Antibody recognition of a helix and loop surface on ArsR

The site considered here, on the bacterial regulatory protein ArsR, posed a problem of mixed chemistry. Its helices and loops placed charged side chains among alanines, prolines and leucines. Covering nonpolar groups is generally favorable, but covering a charge strips away water that a binder must replace with suitable polar partners.

The target sequence was: MATDPLSLTFAALADPTRRAILARLADGPATVKELSAPFAMTGPAVSKHLKVLERAGLICRGRDAQWRPCTLDAAPLRQVAEWAEPYRRFWMR

The starting antibody Fv was: VH: EVQLQQPGPVLVKPGPSVKISCKASGFDITYYGIHWVKQSHGKSLEWIGLVYSVLGPAYYNQQFKGKATLTVDTSSSTAYMDLNSLTSEDSAVYYCTRLWRLGLDEAVWGTGTTVTVSS VL: QIVLTQSPALMAASPGEKVTITCSVSSSVNSKYLHWYQQKSETSPKPWIYGASNLASGVPVRFSGSGSGTSYSLTISSMEAEDAATYYCQQNYSSPPTFGGGTKLEIK

The two are predicted to dock like this:
């Protein structure tokens, strides 16, 4: 059963570690090693988070087979913003 | 409009620590990482690290691990850098900055704080 | 870490001269993450060129940037006295972000 793209995005964002990873990637590309350094987590544990983000389309992997940085792809975030926009009037008045 | 305000020059003795503030105005600090950069007199710029207020761990250049500690106080919209165990080699101008983000937001540099460690 | 080598370290130009400053990068970077800053005495660096070729707000059109991979340049088509400053390239493609050693440009 296929999960729609918006649901994949929300599921990926429902984790504070994954949100922190996205924030870091907004400031530039990063490898798994670089993303792992400040967390109390192993490289494999961080890689599991990256797979979730990649499946949701929120990150891309680099072309260099040896050096494979993650980069932010914000297109799914635009879908979240568009979904939320009709509700903005409830807190912006 | 968008500004990062730092204190003016400070003169300190070797050994203790100094804490440098970086107050953000004109933007919401919770959406950004704040970078810190050292500029030694007549020398190139060196990246110290990056800190987030909400999501974040701090990220450090290996050269500055143990020397610098980066924090953010969201309620005051202020980032801080604490430099410990001061020596004359720490004498420099220190900047906080919001660096370029993929062609989105233009970089903003703090006003700079000159630290002089007199022996 | 990625080393940026700027050339020349120091140069002077007469008003009206074309100026070219180079930034050699020790391994290839994506040009979107290569930037230039202008710094005058006693002031903070100013954003100047981002993504190798895009002018920051308020930068005169006589400035341009180009390059890819390991070789980047900043060009002033016609030098003016106000352009005297130190110019730094910076990469944010690979952590840690690194800066070039600077090119001090003086007016003759």
């Amino acid at each position: 059963m296929a999960t729609d793209p918006l649901s994949l995005t929300f599921a990926a964002l429902a984790d504070p570690t994954r949100r922190a990873i996205l924030a870091r990637l907004a400031d530039g590309p990063a490898t798994v090693k670089e993303l792992s350094a400040p967390f109390a987590m192993t490289g494999p544990a961080v890689s599991k988070h990256l797979k979730v983000l990649e499946r949701a389309g929120l990150i891309c992997r680099g072309r260099d087979a040896q050096w494979r940085p993650c980069t932010l792809d914000a297109a799914p975030l635009r879908q979240v913003a568009e979904w939320a926009e009709p509700y903005r009037r409830f807190w912006m008045r | 409009e968008v500004q990062l305000q730092q204190p003016g020059p400070v003169l300190v003795k070797p050994g203790p620590s100094v804490k440098i503030s970086c107050k953000a105005s004109g933007f919401d600090i919770t959406y950004y990482g704040i970078h810190w950069v050292k500029q030694s007199h007549g020398k190139s710029l060196e990246w110290i690290g990056l800190v987030y207020s909400v999501l974040g761990p701090a990220y450090y250049n290996q050269q500055f691990k143990g020397k610098a500690t980066l924090t953010v106080d969201t309620s005051s919209s202020t980032a801080y850098m604490d430099l410990n165990s001061l020596t004359s080699e720490d004498s420099a101008v220190y900047y906080c900055t919001r660096l370029w983000r993929l062609g989105l937001d233009e970089a903003v540099w703090g006003t700079g704080t000159t630290v002089t460690v007199s022996s | 870490q990625i080393v940026l080598t700027q050339s020349p370290a120091l140069m002077a130009a007469s008003p009206g001269e074309k100026v070219t400053i180079t930034c050699s990068v020790s391994s290839s970077v994506n040009s979107k993450y290569l930037h230039w800053y202008q710094q005058k005495s006693e002031t903070s660096p100013k954003p100047w060129i981002y993504g190798a070729s895009n002018l920051a707000s308020g930068v005169p059109v006589r400035f341009s940037g180009s390059g890819s991979g390991t070789s980047y340049s900043l060009t002033i088509s016609s030098m003016e006295a106000e352009d005297a400053a130190t110019y730094y390239c910076q990469q944010n493609y690979s952590s840690p972000p690194t800066f070039g050693g600077g090119t001090k440009l003086e007016i003759k």

All structures and outcomes were computed, so statements about binding describe the predicted quality of an interface and were never tested by experiment. Binder residues are marked HC (heavy chain) or LC (light chain) and numbered sequentially along each chain, without an antibody numbering scheme; unmarked residues belong to ArsR. Each variant was made from the best design so far, called the template.

(1) The swap LC Pro97Val altered a CDR-L3 residue that had no consistent contact with ArsR. The variant ranked about level with the starting design, which remained the template. Valine made no consistent contact either, although LC Tyr33 gained one with Gly28. The position probably lay too far from the target for this nonpolar exchange to matter.

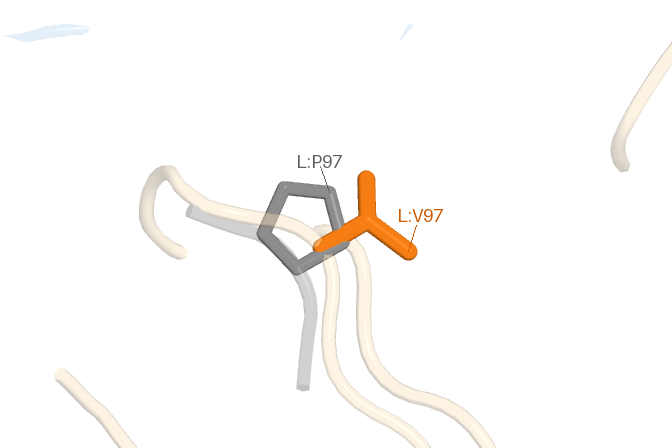
LC Pro97Val is shown with the old side chain in gray and the new in orange; target residues, blue in close-ups, are too distant to appear here. The close-ups each come from a single predicted structure, whose polar contacts are dashed; the text goes by what most predictions agree on, which may be fewer bonds.

(2) HC Leu55Gly/LC Asn30Asp removed a leucine that rested against Ala23 and added a charge at a position with no regular target contact. Binding was predicted to weaken, and the swaps were discarded. The complex could not be modelled reliably. Loss of nonpolar contact and a looser CDR-H2 were plausible causes, but an effect of the aspartate could not be excluded.

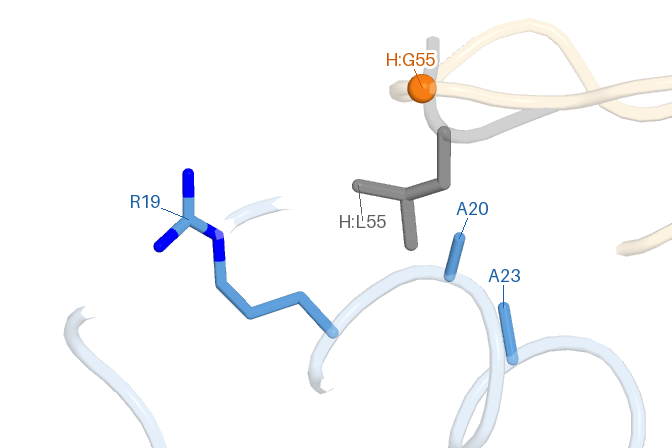
HC Leu55Gly is shown beside target Arg19, Ala20 and Ala23.

(3) In HC Gly33Arg/HC Leu55Arg/LC Ser94Gly, the original residues respectively grazed Asp27, lay against Ala23 and contacted Trp67. This variant ranked worse and was dropped. No dependable binding geometry emerged. The arginines may have crowded a helix that already carried positive charge at Arg19 and Arg24, although no swap was tested alone.

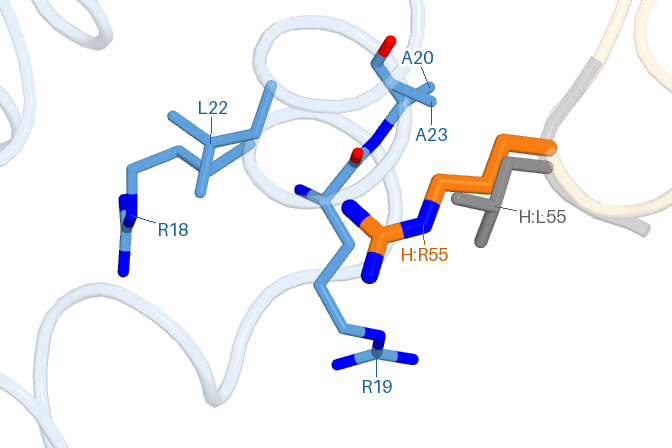
HC Leu55Arg is overlaid on the template's pose, near target Arg18, Arg19, Ala20, Leu22 and Ala23.

(4) HC Ala58Val/HC Arg101Gly/LC Ser94Gly changed an alanine at the edge of Pro38, an arginine lying against Ala26 and the serine beside Trp67. The combination ranked better and became the template. The new residues touched ArsR only lightly, but HC Leu102 gained a backbone-to-backbone hydrogen bond with Ala26, and LC Ser95 gained a hydrogen bond to Glu34. Each bond arose next to a new glycine, suggesting that backbone freedom or reduced bulk let the neighbors settle into place. The credit could not be assigned to any single swap.

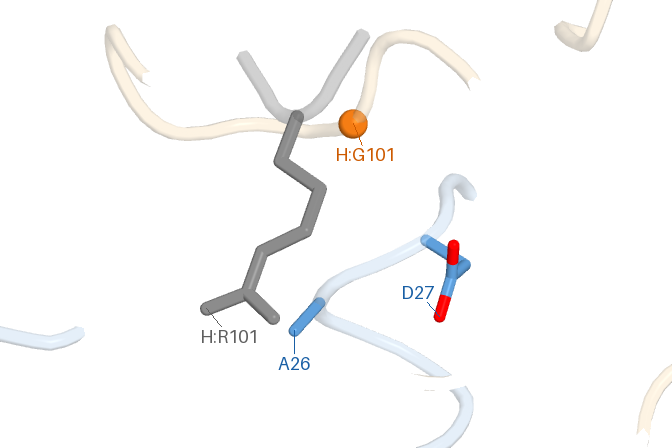
HC Arg101Gly is shown with target Ala26 and Asp27.

(5) HC Tyr52Thr/HC Gly101Leu replaced a tyrosine that covered Ala23 and Arg24 and hydrogen-bonded to Asp27 and the Ala23 backbone, along with a glycine that skimmed Ala26 and Asp27. Predicted binding weakened sharply, so the template was kept. The variant had no reliable placement on ArsR. Threonine retains a hydroxyl but was probably too short to reproduce the tyrosine's interactions, and leucine may also have hindered CDR-H3.

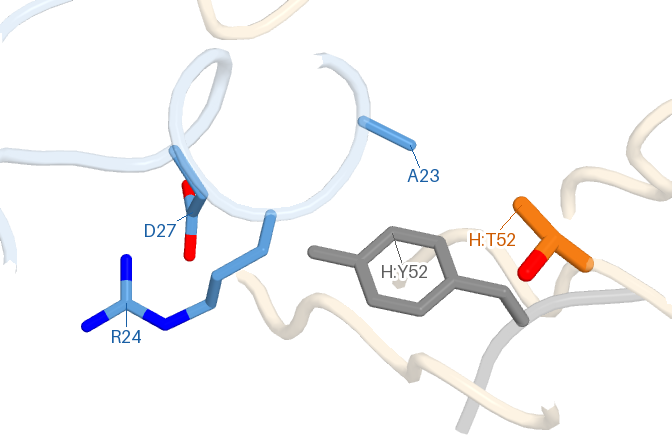
HC Tyr52Thr is shown with target Ala23, Arg24 and Asp27.

(6) The single swap HC Pro57Ser removed a ring that sat against Pro38 and Phe39. It was predicted to strengthen binding and was carried forward. Serine kept only the Pro38 contact, while HC Val54 now reached Ala20. Releasing proline's backbone constraint apparently let CDR-H2 fit the helix better, outweighing the lost contact with Phe39.

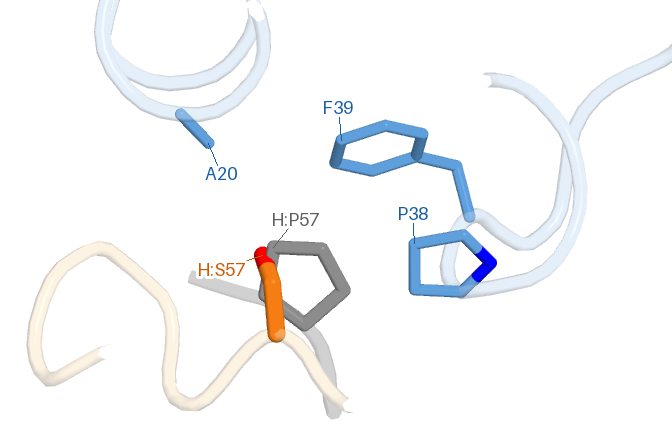
HC Pro57Ser is shown with target Ala20, Pro38 and Phe39.

(7) HC Leu55Gly/HC Ser57Pro/HC Gly101Arg changed a leucine that by now contacted Pro16 and Thr17, the serine against Pro38 and the glycine near Ala26 and Asp27. The variant ranked far worse and was set aside. Proline met Ala20, Pro38 and Phe39, and arginine met Ala26, but HC Gly55 made no lasting contact. The HC Leu102 backbone bond disappeared, as did the contacts of HC Val54 with Ala20 and LC Tyr93 with Trp67. The reversions seemed to undo the earlier gains, perhaps compounded by removal of the leucine.

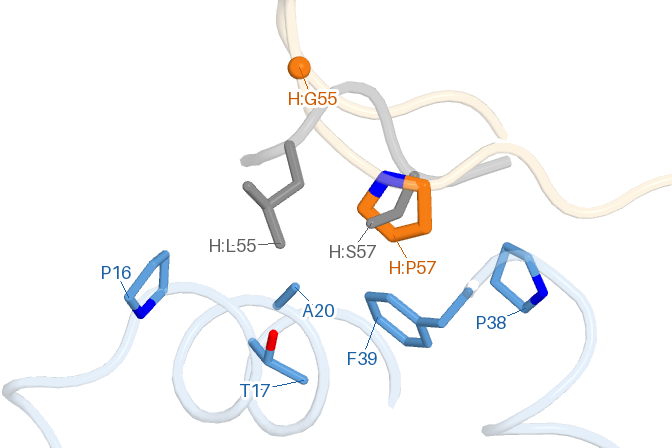
HC Ser57Pro and HC Leu55Gly are shown with target Pro16, Thr17, Ala20, Pro38 and Phe39.

(8) HC Tyr59Gln/HC Leu102Tyr exchanged a tyrosine spanning Arg24, Glu34 and Pro38, and a leucine that contacted Ala26 and Leu72 while bonding to the Ala26 backbone. A large loss of binding was predicted, and the template stood. With no trustworthy model of the complex, the cause remained uncertain. Glutamine lacks the broad aromatic face of tyrosine, while the new ring may have been too large for the space beside Leu72.

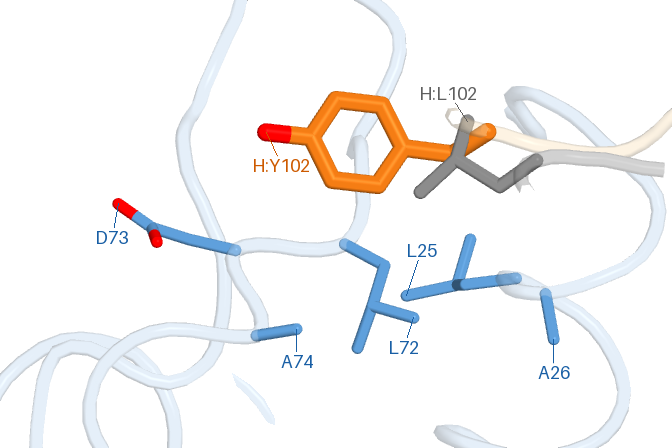
HC Leu102Tyr is shown with target Leu25, Ala26, Leu72, Asp73 and Ala74.

(9) HC Leu50Val/HC Val54Ile shortened a side chain lying against Asp27 and lengthened one lying against Ala20. The pair ranked better and formed the new template. HC Ile54 covered both Arg19 and Ala20. HC Val50 largely withdrew from Asp27, while HC His35 and HC Tyr52 closed around it and HC Tyr59 reached Leu35. The bond from HC Tyr52 to the Ala23 backbone and the LC Tyr93 contact with Trp67 were lost. The gain may have come from wider coverage of the helix, a closer fit of the aspartate to its polar partners, or both.

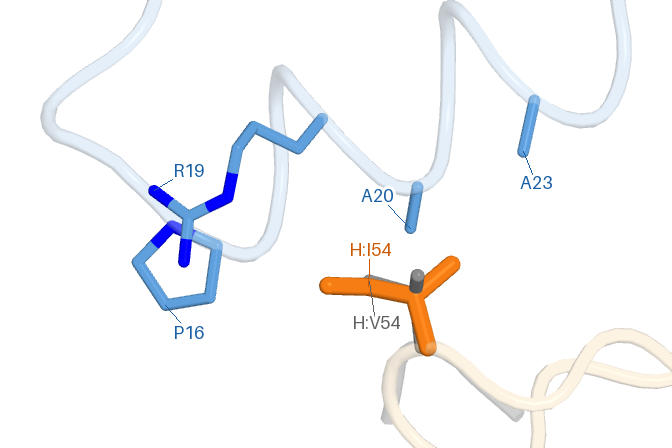
HC Val54Ile is shown with target Pro16, Arg19, Ala20 and Ala23.

(10) HC Val58Met/HC Gly101Asn/LC Tyr33Trp enlarged a valine that brushed Pro38, the glycine near Ala26 and Asp27, and a tyrosine resting on Gly28 and Pro29. The ranking was essentially unchanged, and the swaps were not adopted. Methionine and asparagine stayed peripheral, while tryptophan extended the tyrosine's contacts to Asp27. Unless opposing effects cancelled, these positions had some latitude, and glycine was not essential at HC 101.

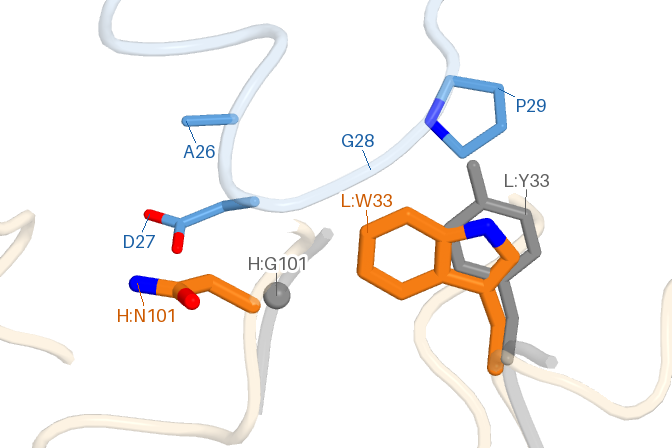
LC Tyr33Trp and HC Gly101Asn are shown with target Ala26, Asp27, Gly28 and Pro29.

(11) HC Leu55Phe/HC Leu102Ile replaced one leucine touching Pro16 and another that touched Leu72 and bonded to the Ala26 backbone. The variant ranked below the template and was not retained. These interactions all survived, and isoleucine added contact with Ala26, so the contacts did not explain the decline.

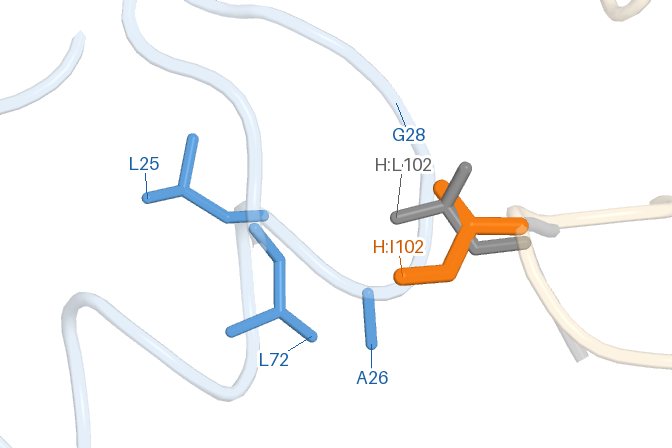
HC Leu102Ile is shown with target Leu25, Ala26, Gly28 and Leu72.

(12) HC Ile54Val/HC Ser57Pro/HC Gly101Arg restored starting residues in place of the isoleucine on Arg19 and Ala20, the serine on Pro38 and the glycine near Ala26 and Asp27. Weaker binding was predicted, leaving the template unchanged. Valine contacted Pro16 and Ala20, proline regained Phe39, and arginine leaned on Ala26. HC Leu55 also reached Thr17 and LC Tyr93 recovered Trp67, but the HC Leu102 backbone bond was lost again. As in variant 7, its loss accompanied the return of HC Arg101 and HC Pro57, and the added contacts apparently could not compensate.

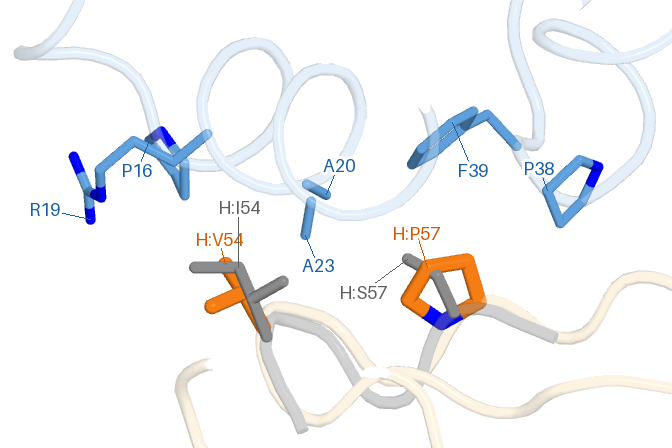
HC Ile54Val and HC Ser57Pro are shown with target Pro16, Arg19, Ala20, Ala23, Pro38 and Phe39.

(13) HC Leu102Asn/LC Asn92Arg changed the leucine engaging Ala26 and Leu72, and an asparagine hydrogen-bonded to the Asp27 backbone. The result ranked worse and was discarded. Arginine kept that bond and formed a salt bridge with Asp27, but came close to the like charge of Arg24. HC Asn102 bonded to the Ala26 backbone without covering Leu72, and the close fit of HC His35 against Asp27 and LC Tyr33 against Gly28 was lost. Repulsion and reduced packing probably outweighed the salt bridge.

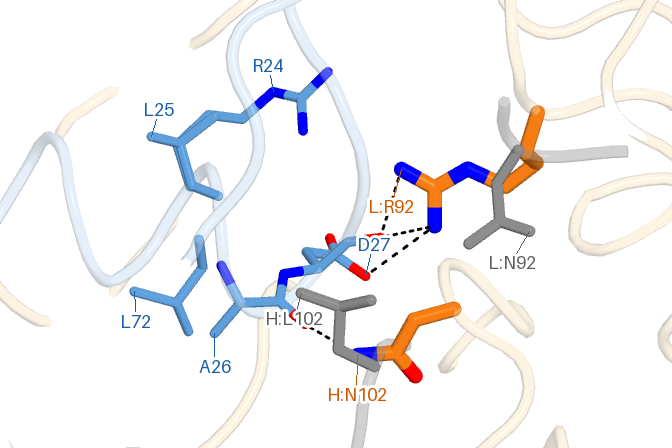
LC Asn92Arg and HC Leu102Asn are shown with target Arg24, Leu25, Ala26, Asp27 and Leu72.

(14) HC Gly101Tyr/HC Leu102Ile/LC Asn92Phe altered the glycine bordering Ala26 and Asp27, the leucine engaging Ala26 and Leu72, and the asparagine bonded to the Asp27 backbone. It ranked far below the template, which was kept. No convincing complex was obtained. The aromatic rings may have overcrowded the end of the helix, and phenylalanine could not supply a side-chain hydrogen bond.

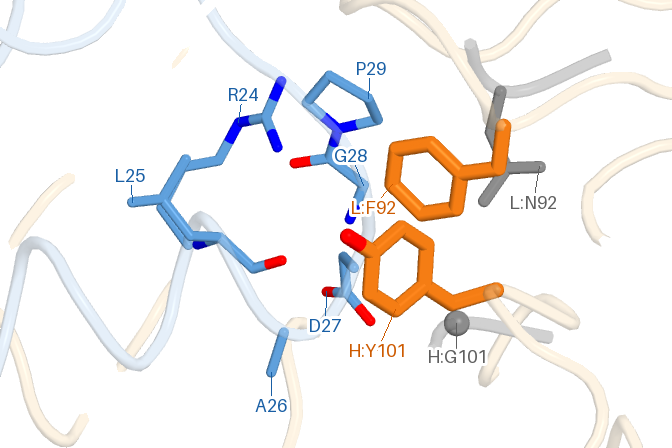
HC Gly101Tyr and LC Asn92Phe are overlaid on the template's pose, beside target residues Arg24 to Pro29.

(15) HC Gly33Arg/HC Leu99Tyr enlarged two residues that made only glancing contact with Asp27. Binding was predicted to weaken greatly, and neither swap was kept. The binding geometry was unresolved, but crowding around the aspartate was a reasonable inference. As in variant 3, a design carrying HC Arg33 fared poorly despite the nearby negative charge.

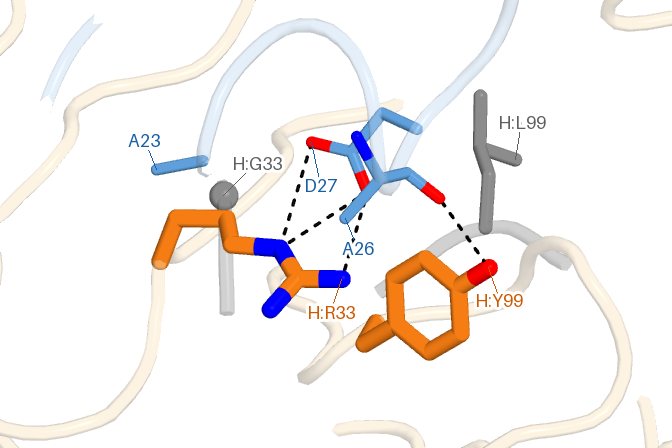
HC Gly33Arg and HC Leu99Tyr are shown with target Ala23, Ala26 and Asp27.

The best design overall was variant 9, which had accumulated HC Leu50Val/HC Val54Ile/HC Pro57Ser/HC Ala58Val/HC Arg101Gly/LC Ser94Gly. It ranked far better than the starting design, and its interface was predicted with confidence.

Its sequence was: VH: EVQLQQPGPVLVKPGPSVKISCKASGFDITYYGIHWVKQSHGKSLEWIGVVYSILGSVYYNQQFKGKATLTVDTSSSTAYMDLNSLTSEDSAVYYCTRLWGLGLDEAVWGTGTTVTVSS VL: QIVLTQSPALMAASPGEKVTITCSVSSSVNSKYLHWYQQKSETSPKPWIYGASNLASGVPVRFSGSGSGTSYSLTISSMEAEDAATYYCQQNYGSPPTFGGGTKLEIK

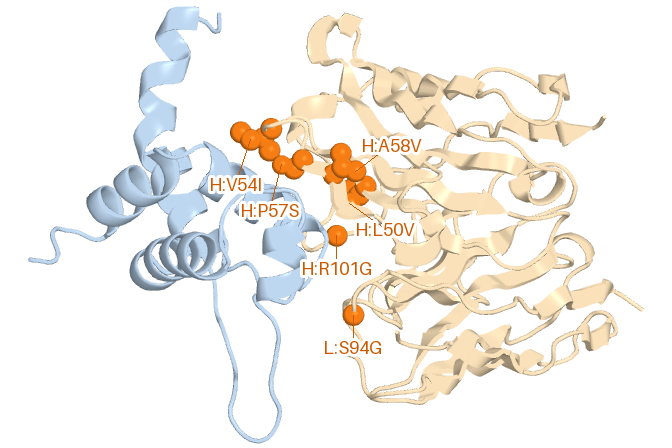
The final complex is shown with ArsR in pale blue, the binder in pale orange and the side chains that differ from the start as orange spheres.

Taken together, the predictions favored a binder that met Asp27 with neutral hydrogen-bonding groups: HC His35 and HC Tyr52 at its side chain, and LC Asn92 at its backbone. Around this center, aromatic residues supplied broad contact, with HC Tyr59 across Arg24, Glu34, Leu35 and Pro38, and LC Tyr33 and LC Tyr93 at Pro29. Aliphatic HC Ile54 and HC Leu55 covered Pro16, Arg19 and Ala20, while LC Ser95 bonded to Glu34. HC Leu102 combined nonpolar contact at Leu72 with a backbone bond to Ala26. Serine was preferred to proline at HC 57, the only gain traced to a single swap, and compact residues suited HC 50, HC 101 and LC 94. On the less direct evidence of combined swaps, the predictions disfavored removing the CDR-H2 tyrosines, replacing the leucines at HC 55 and HC 102, and introducing arginine or bulkier side chains around Asp27 at HC 33, HC 99, HC 101 or LC 92, although the modest asparagine was tolerated at HC 101.